Tuning a minibinder against a Chromobacterium flavin reductase-like protein

The surface this binder covers runs from a group of strands and loops, where aromatic side chains offer nonpolar contact, across to a short helix that presents both greasy and charged residues. It belongs to a flavin reductase-like domain-containing protein from Chromobacterium. Nothing here is measured in a lab: the structures and outcomes are all computed predictions.

The target sequence is: MEVLKKHHIECDGQHWQQEYKSTLGRFPTGVCLAVLEEGDDKIAITINSFSSVSLVPPIIQFSLKNHSRFLGKVRDARQFSVYFLARPQAEEALMFAKQPASPVSPQVLGDSAAAIHCRLEDTYQKGDHTMVFGEVKAVEHGRGDALAYYRSHFTSVEGYAS

The 82-residue starting binder is: GNVYLKSAELENDILYLEDSDGERFAFDLSIFEDGESDIDPKSVIVNMAKDAAEGKDSEESIYEYRIIRRLAENLAGARRLR

This is the structural model for those sequences.
């Protein structure tokens, strides 16, 4: 039984939260900015919970903490975008992880690896987070290798080697 | 050559840095206690600093030190220790 060789932690154990977060960190993710318009500004928050939900119709999701001010703004705006950050944008990923943050510049958004533009489709609270579903209206492809998040490190996924 | 990070040590949420020019800094990471993003910037910054110190004058390590320096200056104000 391979289970006996792994580090096993029960959810009611003494160090559960640290161990659970460590376990989650073993799944590499991209790093994204979720972005919406507020007046003349674009505001952003760093997320790593993005995933595709449906191809037809095209639906994506990401999640936000229930108390996030960004969540309230998403509901008001009814539109948002998700920008996949590129390797050179590690600084931006850290800056927009801290909230509140300054408005995001068009240059930061233009330098991203890809963008997905959505109309808000639904929200769904589960535990201490709320899922945000977007129906995709447009996509853009940029350049460069993706910024990745793995075990509390930023790293990159190198493109196809020639 | 380029200035690079020689050491990084964390104590009580303060990251103590020394670079190849002998400059010493304190970067208070408690500014990242906002709780809204699920990315853990404190852990990322600490890991980046340790990696940069280990990589010394490599191109990647100089880049990483530049990021840390800019974050400290822009968000918290690095305190020079000497």
């Amino acid at each position: 039984m391979e289970v006996l060789k792994k580090h096993h932690i029960e959810c009611d154990g003494q160090h559960w939260q640290q161990e659970y977060k460590s376990t989650l960190g073993r799944f590499p993710t991209g790093v994204c900015l979720a972005v919406l318009e507020e007046g003349d500004d674009k505001i952003a928050i760093t997320i790593n919970s993005f995933s595709s939900v449906s191809l037809v119709p095209p639906i994506i999701q990401f999640s936000l903490k229930n108390h996030s001010r960004f969540l309230g703004k998403v509901r008001d705006a009814r539109q948002f975008s998700v920008y996949f950050l590129a390797r050179p944008q590690a600084e931006e990923a850290l800056m927009f992880a801290k909230q509140p943050a300054s408005p995001v510049s068009p240059q930061v958004l233009g330098d991203s690896a890809a963008a997905i533009h959505c109309r808000l489709e639904d929200t769904y609270q589960k535990g201490d987070h709320t899922m945000v579903f977007g129906e995709v209206k447009a996509v853009e492809h940029g350049r460069g290798d993706a910024l990745a998040y793995y075990r509390s490190h930023f790293t990159s996924v190198e493109g196809y080697a020639s | 050559g380029n200035v690079y990070l020689k050491s990084a040590e964390l104590e009580n949420d303060i990251l103590y840095l020394e670079d190849s020019d002998g400059e010493r800094f304190a970067f208070d990471l408690s500014i990242f206690e906002d709780g809204e993003s699920d990315i853990d910037p404190k852990s990322v910054i600490v890991n980046m600093a340790k990696d940069a110190a280990e990589g010394k004058d490599s191109e990647e390590s100089i880049y990483e030190y530049r990021i840390i320096r800019r974050l400290a200056e822009n968000l918290a104000g690095a305190r020079r220790l000497r």

The binder meets this surface with a loop and two helices. Its loop sets Ile39 against the target's Thr46, Asn48, Tyr149 and Phe154. Its first helix reaches target Leu94, Ser152 and His153, while its second lies against target Glu91 and Leu94. Each round mutates the running best, which is initially this design.

How does changing Asp34 to Pro and Glu36 to Leu affect the binder? It probably underperforms the running best by a wide margin. Both original loop residues rest on the target's Gln99, and Asp34 hydrogen bonds to its backbone. Pro34 finds no lasting partner, and Leu36 only grazes target Ile45 and Lys65. The loop may need its polar side chains or its flexibility, but either mutation could be responsible.

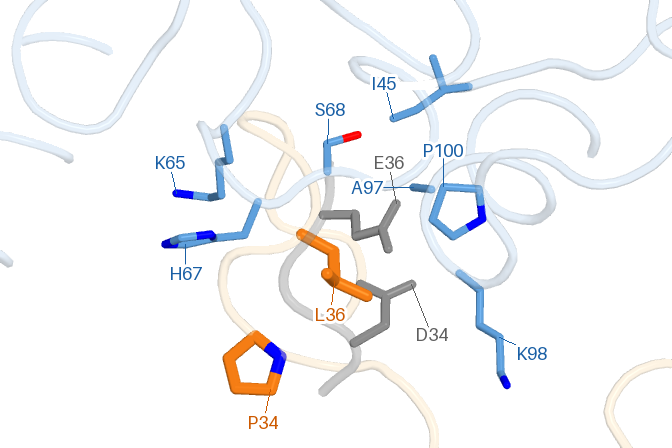
Asp34 to Pro and Glu36 to Leu near target Ile45, Lys65 and Lys98, with old side chains gray, new ones orange and target residues blue. Throughout, dashed lines are the polar contacts of just the one model drawn; some don't hold up in repeat predictions, and the text doesn't count them.

Will Ser43 to Val with Ile67 to His let the binder engage the target more strongly? No, it is predicted to engage less strongly. Val43 brushes the target's Ser152 much as serine does. The clearer change is in the second helix, where Ile67 rests against target Glu91 and histidine makes no consistent contact.

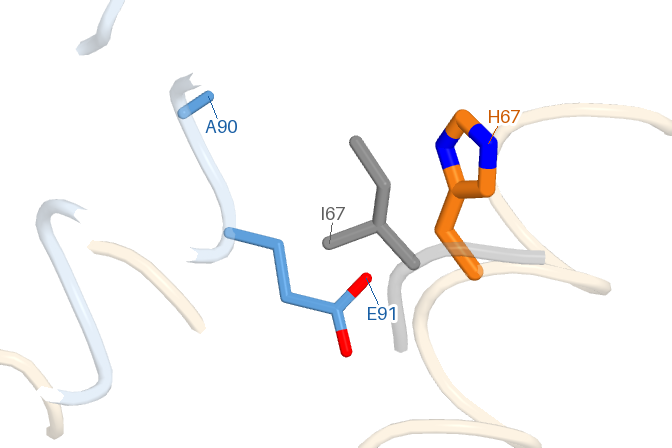
Ile67 to His beside target Ala90 and Glu91.

Does the binder attach better with Ile67 to His alone? No, the model has it attaching far less well. His67 only skims the target's Glu91, and binder Tyr63 loses its hydrogen bond to the backbone of target Pro88, as in the previous round. Histidine is therefore costly by itself, perhaps because a flat, polar ring fits poorly where a branched hydrocarbon sits.

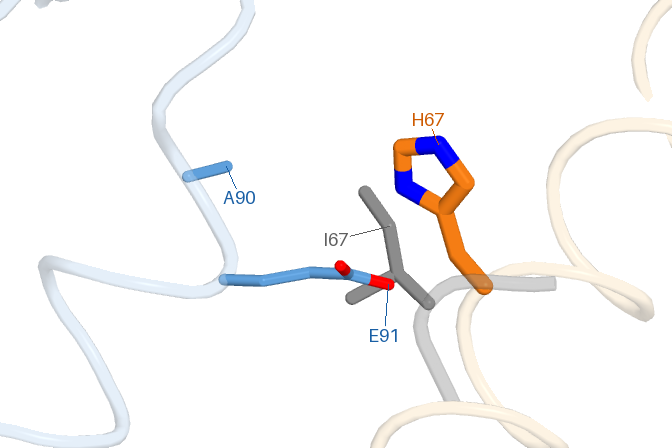
Ile67 to His on its own, with target Ala90 and Glu91.

If we introduce Ser43 to Leu, does binding go down? No, predicted binding holds about steady. The longer side chain turns a glancing touch on the target's Ser152 into real packing, but binder Asp40 and Val44 lose hold of target Tyr149. The gain and losses may cancel out.

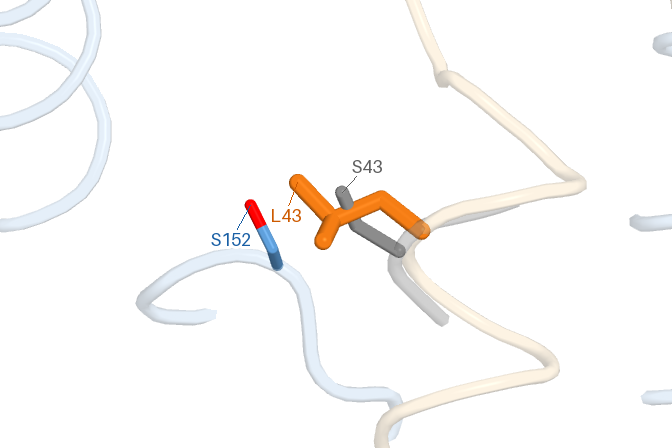
Ser43 to Leu next to target Ser152.

What does Asn47 to Ser do to the binder? It probably underperforms the running best. Like asparagine, serine hydrogen bonds to the backbone of the target's Ser152 and lies against His153, so the local contacts do not explain the drop. Farther away, binder Arg70 stops packing against target Glu91.

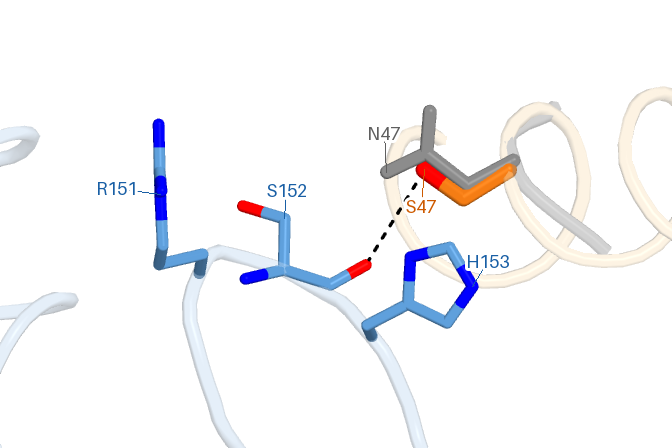
Asn47 to Ser by target Arg151, Ser152 and His153.

Will Ile39 to Arg give stronger engagement? No, the prediction is much weaker, and the model cannot place the binder with any confidence. Isoleucine nestles among the target's Thr46, Asn48, Tyr149 and Phe154. Arginine would bring a charge that prefers water into this partly aromatic pocket, a likely reason for the result.

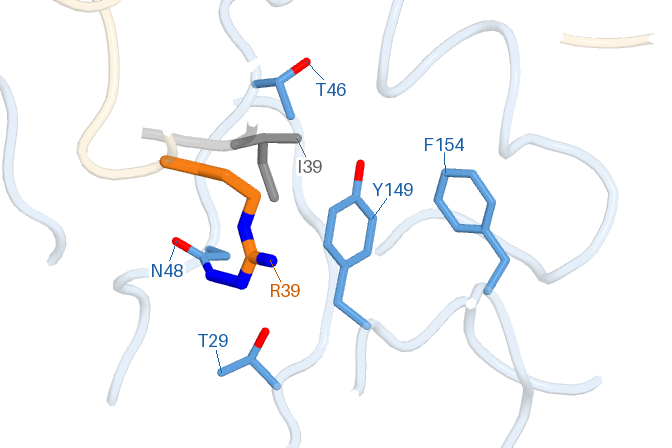
Ile39 to Arg among target Thr46, Asn48, Tyr149 and Phe154.

After Asp38 to Trp, does the binder attach better than before? No, it is expected to attach less well. Aspartate hydrogen bonds to the target's His129, whereas tryptophan leaves that partner and leans on target Asn48 and Ser49. Binder Ser37 and Ile39 also lose contact with target Thr46, suggesting that the bulky ring unsettles the loop.

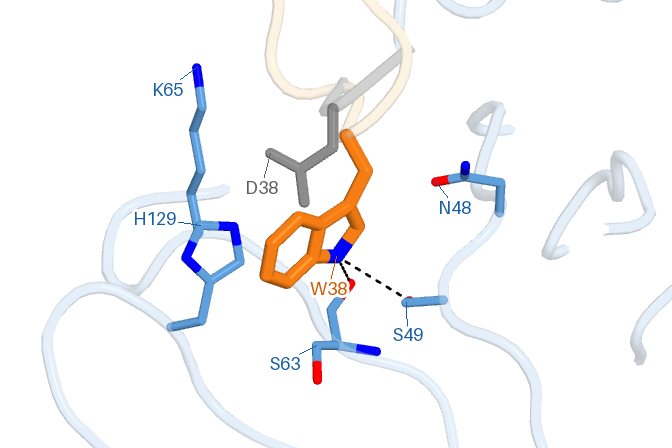
Asp38 to Trp near target Asn48, Ser49 and His129.

Does binding fall with Leu71 to Phe? Yes, predicted binding drops sharply. Leucine spans the target's Glu91 and Leu94, while phenylalanine keeps only Leu94. Contacts shift as far away as the binder's loop, and its hydrogen bonds to target Tyr149 and Pro88 disappear. Both side chains are hydrophobic, so shape is the likelier problem: a rigid ring may nudge the whole binder aside.

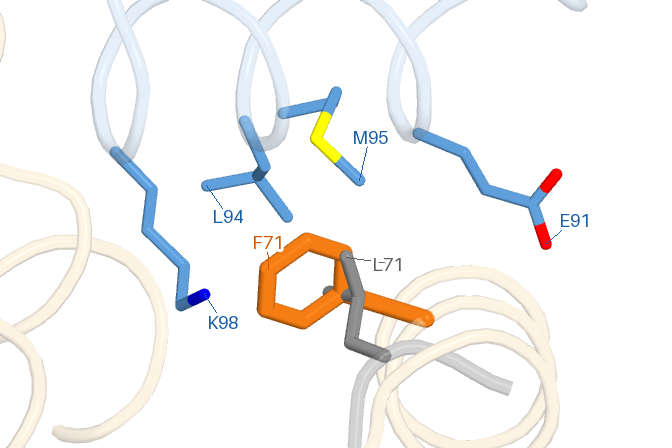
Leu71 to Phe facing target Glu91, Leu94 and Met95.

How does the binder fare with Ile31 to Arg and Ile45 to Met? It probably falls far short of the running best. Position 31 stays at the fringe of the target's Lys98, though now with a like charge. Met45 only brushes target Leu94, which Ile45 packs against. Charge repulsion and looser packing are both plausible, and this pair cannot separate them.

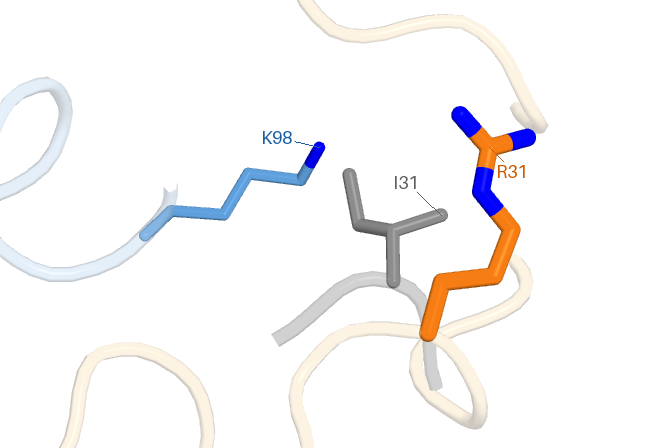
Ile31 to Arg beside target Lys98.

Will Glu64 to Asp with Ile67 to Tyr strengthen engagement? No, it is modelled as much weaker. Neither acid at position 64 holds a lasting contact with the target. Tyr67 settles on target Ala90 instead of Glu91, and binder Asp40 and Val44 lose target Tyr149. This echoes histidine's apparent poor fit at 67, although the aspartate may contribute too.

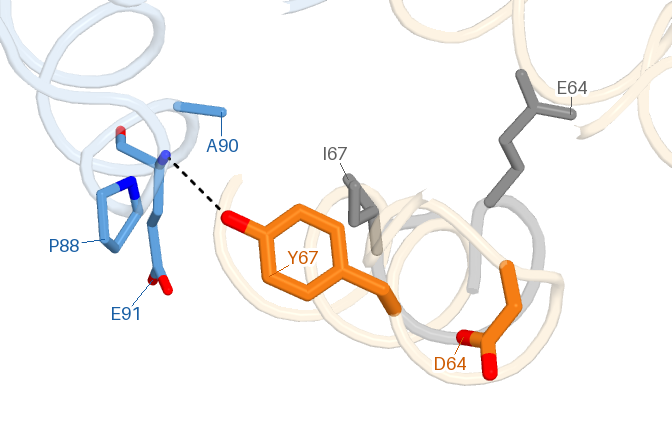
Glu64 to Asp and Ile67 to Tyr near target Pro88, Ala90 and Glu91, with the old binder laid onto the new pose.

Does Arg70 to Phe make the binder attach better? No, it is predicted to attach less well. Arginine both packs against the target's Glu91 and forms a salt bridge with it. Phenylalanine keeps the packing but offers the carboxylate no polar partner, which may account for the loss. Binder Leu71 also slips off Glu91.

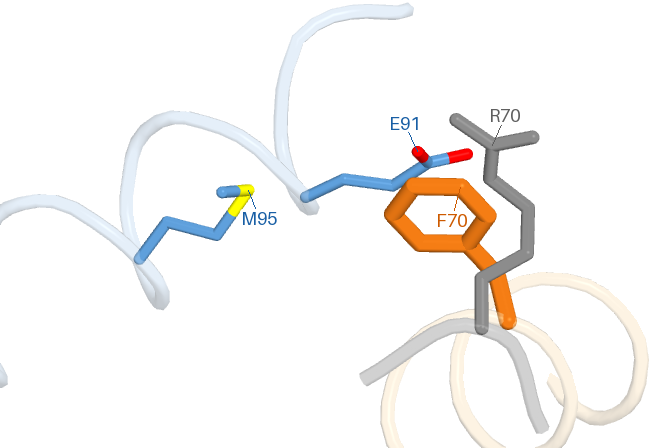
Arg70 to Phe with target Glu91 and Met95.

If we introduce Ser43 to Pro and Asn74 to Arg, does binding go down? No, predicted binding goes up. Pro43 packs against the target's Ser152, which serine only grazes. Asn74 scarcely reaches target Glu91, but Arg74 forms salt bridges with Glu91 and Glu92 and lies along Met95, which binder Leu75 now touches too. Some contacts with target Thr46 and Tyr149 are lost. A long, positive side chain seems well matched to this acidic helix, and proline may steady the start of the binder's first helix, but neither is tested alone. Both mutations carry forward in the new running best.

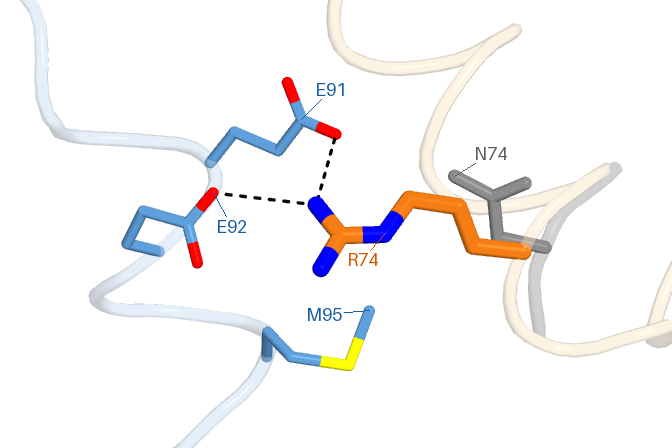
Asn74 to Arg with target Glu91, Glu92 and Met95.

How does Asn47 to Thr compare with the running best? It probably underperforms. Threonine still touches the target's His153 but loses the hydrogen bond to the Ser152 backbone, and binder Ile45 comes off target Leu94. Since serine keeps that bond and also fares worse, asparagine's advantage may lie in the reach and geometry of its amide.

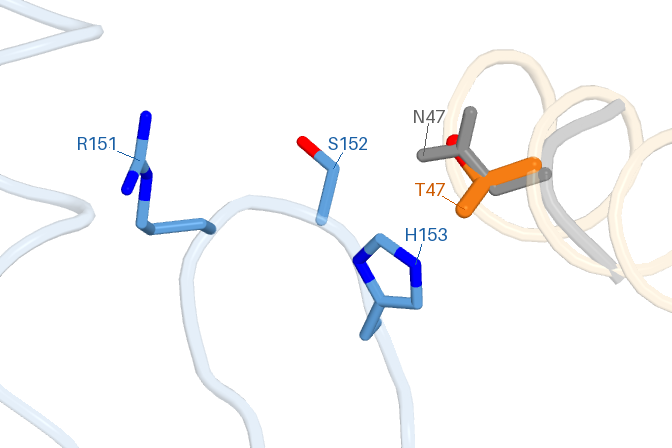
Asn47 to Thr by target Arg151, Ser152 and His153.

Will Ile39 to Phe let the binder engage more strongly? Yes, more strongly, according to the prediction. In the running best, isoleucine touches the target's Val31, Asn48, Tyr149 and Phe154. Phenylalanine keeps the last three and trades Val31 for Thr46. The binder's loop also rearranges: Asp34 regains target Gln99, and Ser37 replaces Gly35 as the backbone partner of target Lys65. A larger nonpolar ring plausibly fills this aromatic pocket better. Phe39 joins Pro43 and Arg74 in the running best.

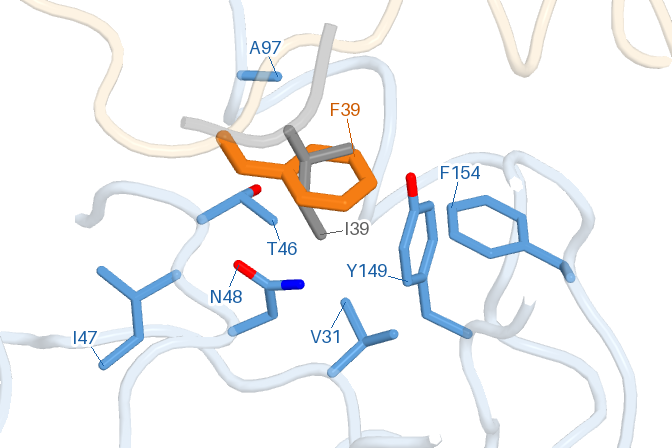
Ile39 to Phe among target Val31, Thr46, Asn48, Tyr149 and Phe154.

After Asp34 to His and Asp38 to Leu, does the binder attach better? No, it is expected to attach far less well. His34 leaves the target's Gln99 for hydrogen bonds with Lys21 and Lys65. Asp38 packs against target Ile47 and Leu64 and bonds to His129, whereas Leu38 makes only glancing contacts. Removing both acids appears to displace the loop, though the share of each is unknown.

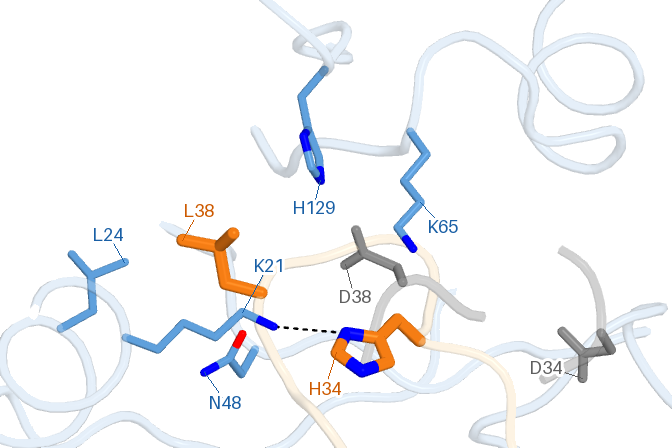
Asp34 to His and Asp38 to Leu near target Lys21, Lys65 and His129, with the old binder laid onto the new pose.

Does binding fall when Asp34 to His is paired with Ser37 to Tyr? Yes, predicted binding drops steeply. This time His34 stays on the target's Gln99. Tyr37 rests on target Ala97 but gives up serine's hydrogen bonds to Lys65 and the Ala97 backbone, and binder Asp38 loses target His129. Tyrosine may crowd the loop, but His34 appears in both of these weaker designs and cannot be cleared.

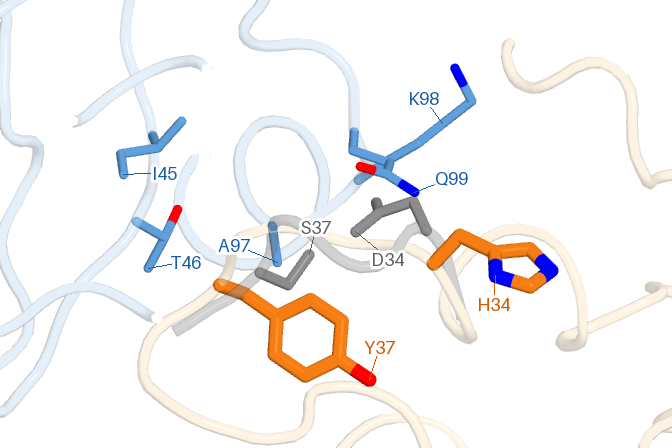
Asp34 to His and Ser37 to Tyr near target Ala97, Lys98 and Gln99.

What is the effect of Glu36 to Gln together with Phe39 to Ser? The binder probably underperforms the running best by a long way. Gln36 preserves glutamate's contact with the target's Gln99 and its hydrogen bond to the Arg69 backbone. Ser39 loses the packing in the aromatic pocket and just brushes target Asn48, while binder Ser37 and Asp38 lose hydrogen bonds. The emptied pocket is the likelier cause, although the lost charge at 36 may also matter.

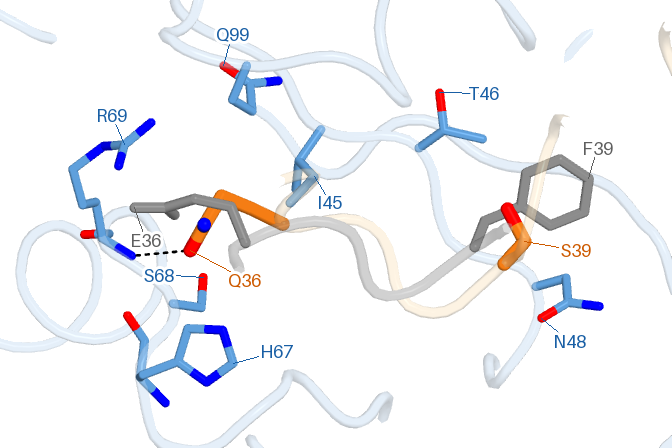
Glu36 to Gln and Phe39 to Ser near target Thr46, Asn48, Arg69 and Gln99.

Will Arg70 to Ser let the binder engage more strongly? No, it is predicted to engage about as strongly. Serine replaces the salt bridge and packing on the target's Glu91 with a hydrogen bond. Set beside the phenylalanine result, this suggests that a polar partner is enough, though Arg74 is now present and may be compensating. The running best keeps Arg70.

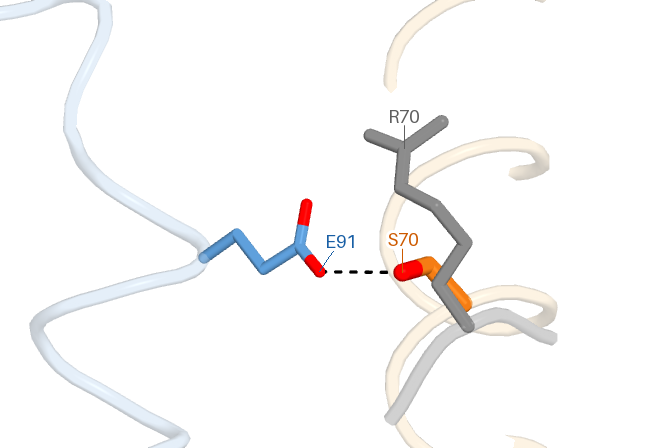
Arg70 to Ser beside target Glu91.

The best design overall carries Ile39 to Phe, Ser43 to Pro and Asn74 to Arg. It is predicted to bind better than the starting design, with a confidently modelled interface.

Its sequence is: GNVYLKSAELENDILYLEDSDGERFAFDLSIFEDGESDFDPKPVIVNMAKDAAEGKDSEESIYEYRIIRRLAERLAGARRLR

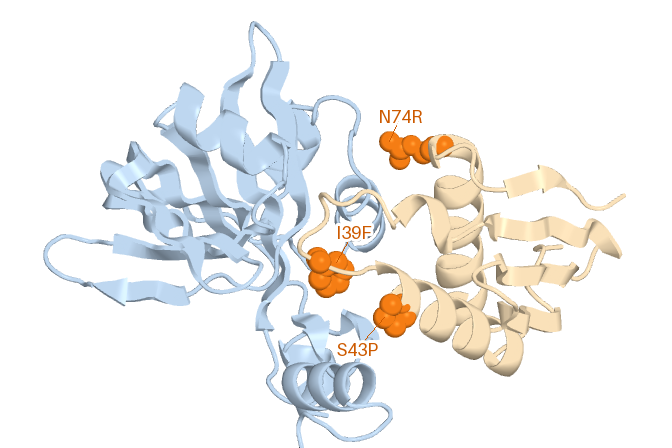
The final complex, with the target pale blue, the binder pale orange and the side chains that differ from the start as orange spheres.

For this target, the predictions favor a large hydrophobic residue at binder position 39, against the target's Tyr149 and Phe154. Phenylalanine does best of those tried, while arginine, and serine in a paired mutation, fare very poorly. The surrounding loop does best with its polar Asp34, Glu36, Ser37 and Asp38, which hydrogen bond to target Gln99, Arg69, Lys65 and His129. Bulky or greasy replacements there look risky, although only position 38 is tested alone.

Along the binder's helices, the predictions favor asparagine at 47 for target Ser152 and His153, while position 43 is more forgiving. Branched aliphatic side chains at binder positions 44, 45, 67 and 71 cover target Leu94 and its neighbors, and rings are best avoided at 67 and 71. The target's Glu91 appears to want polar company: arginine or serine at binder position 70, and a long, positive arginine at 74, favored in combination with Pro43, that also lies across target Met95.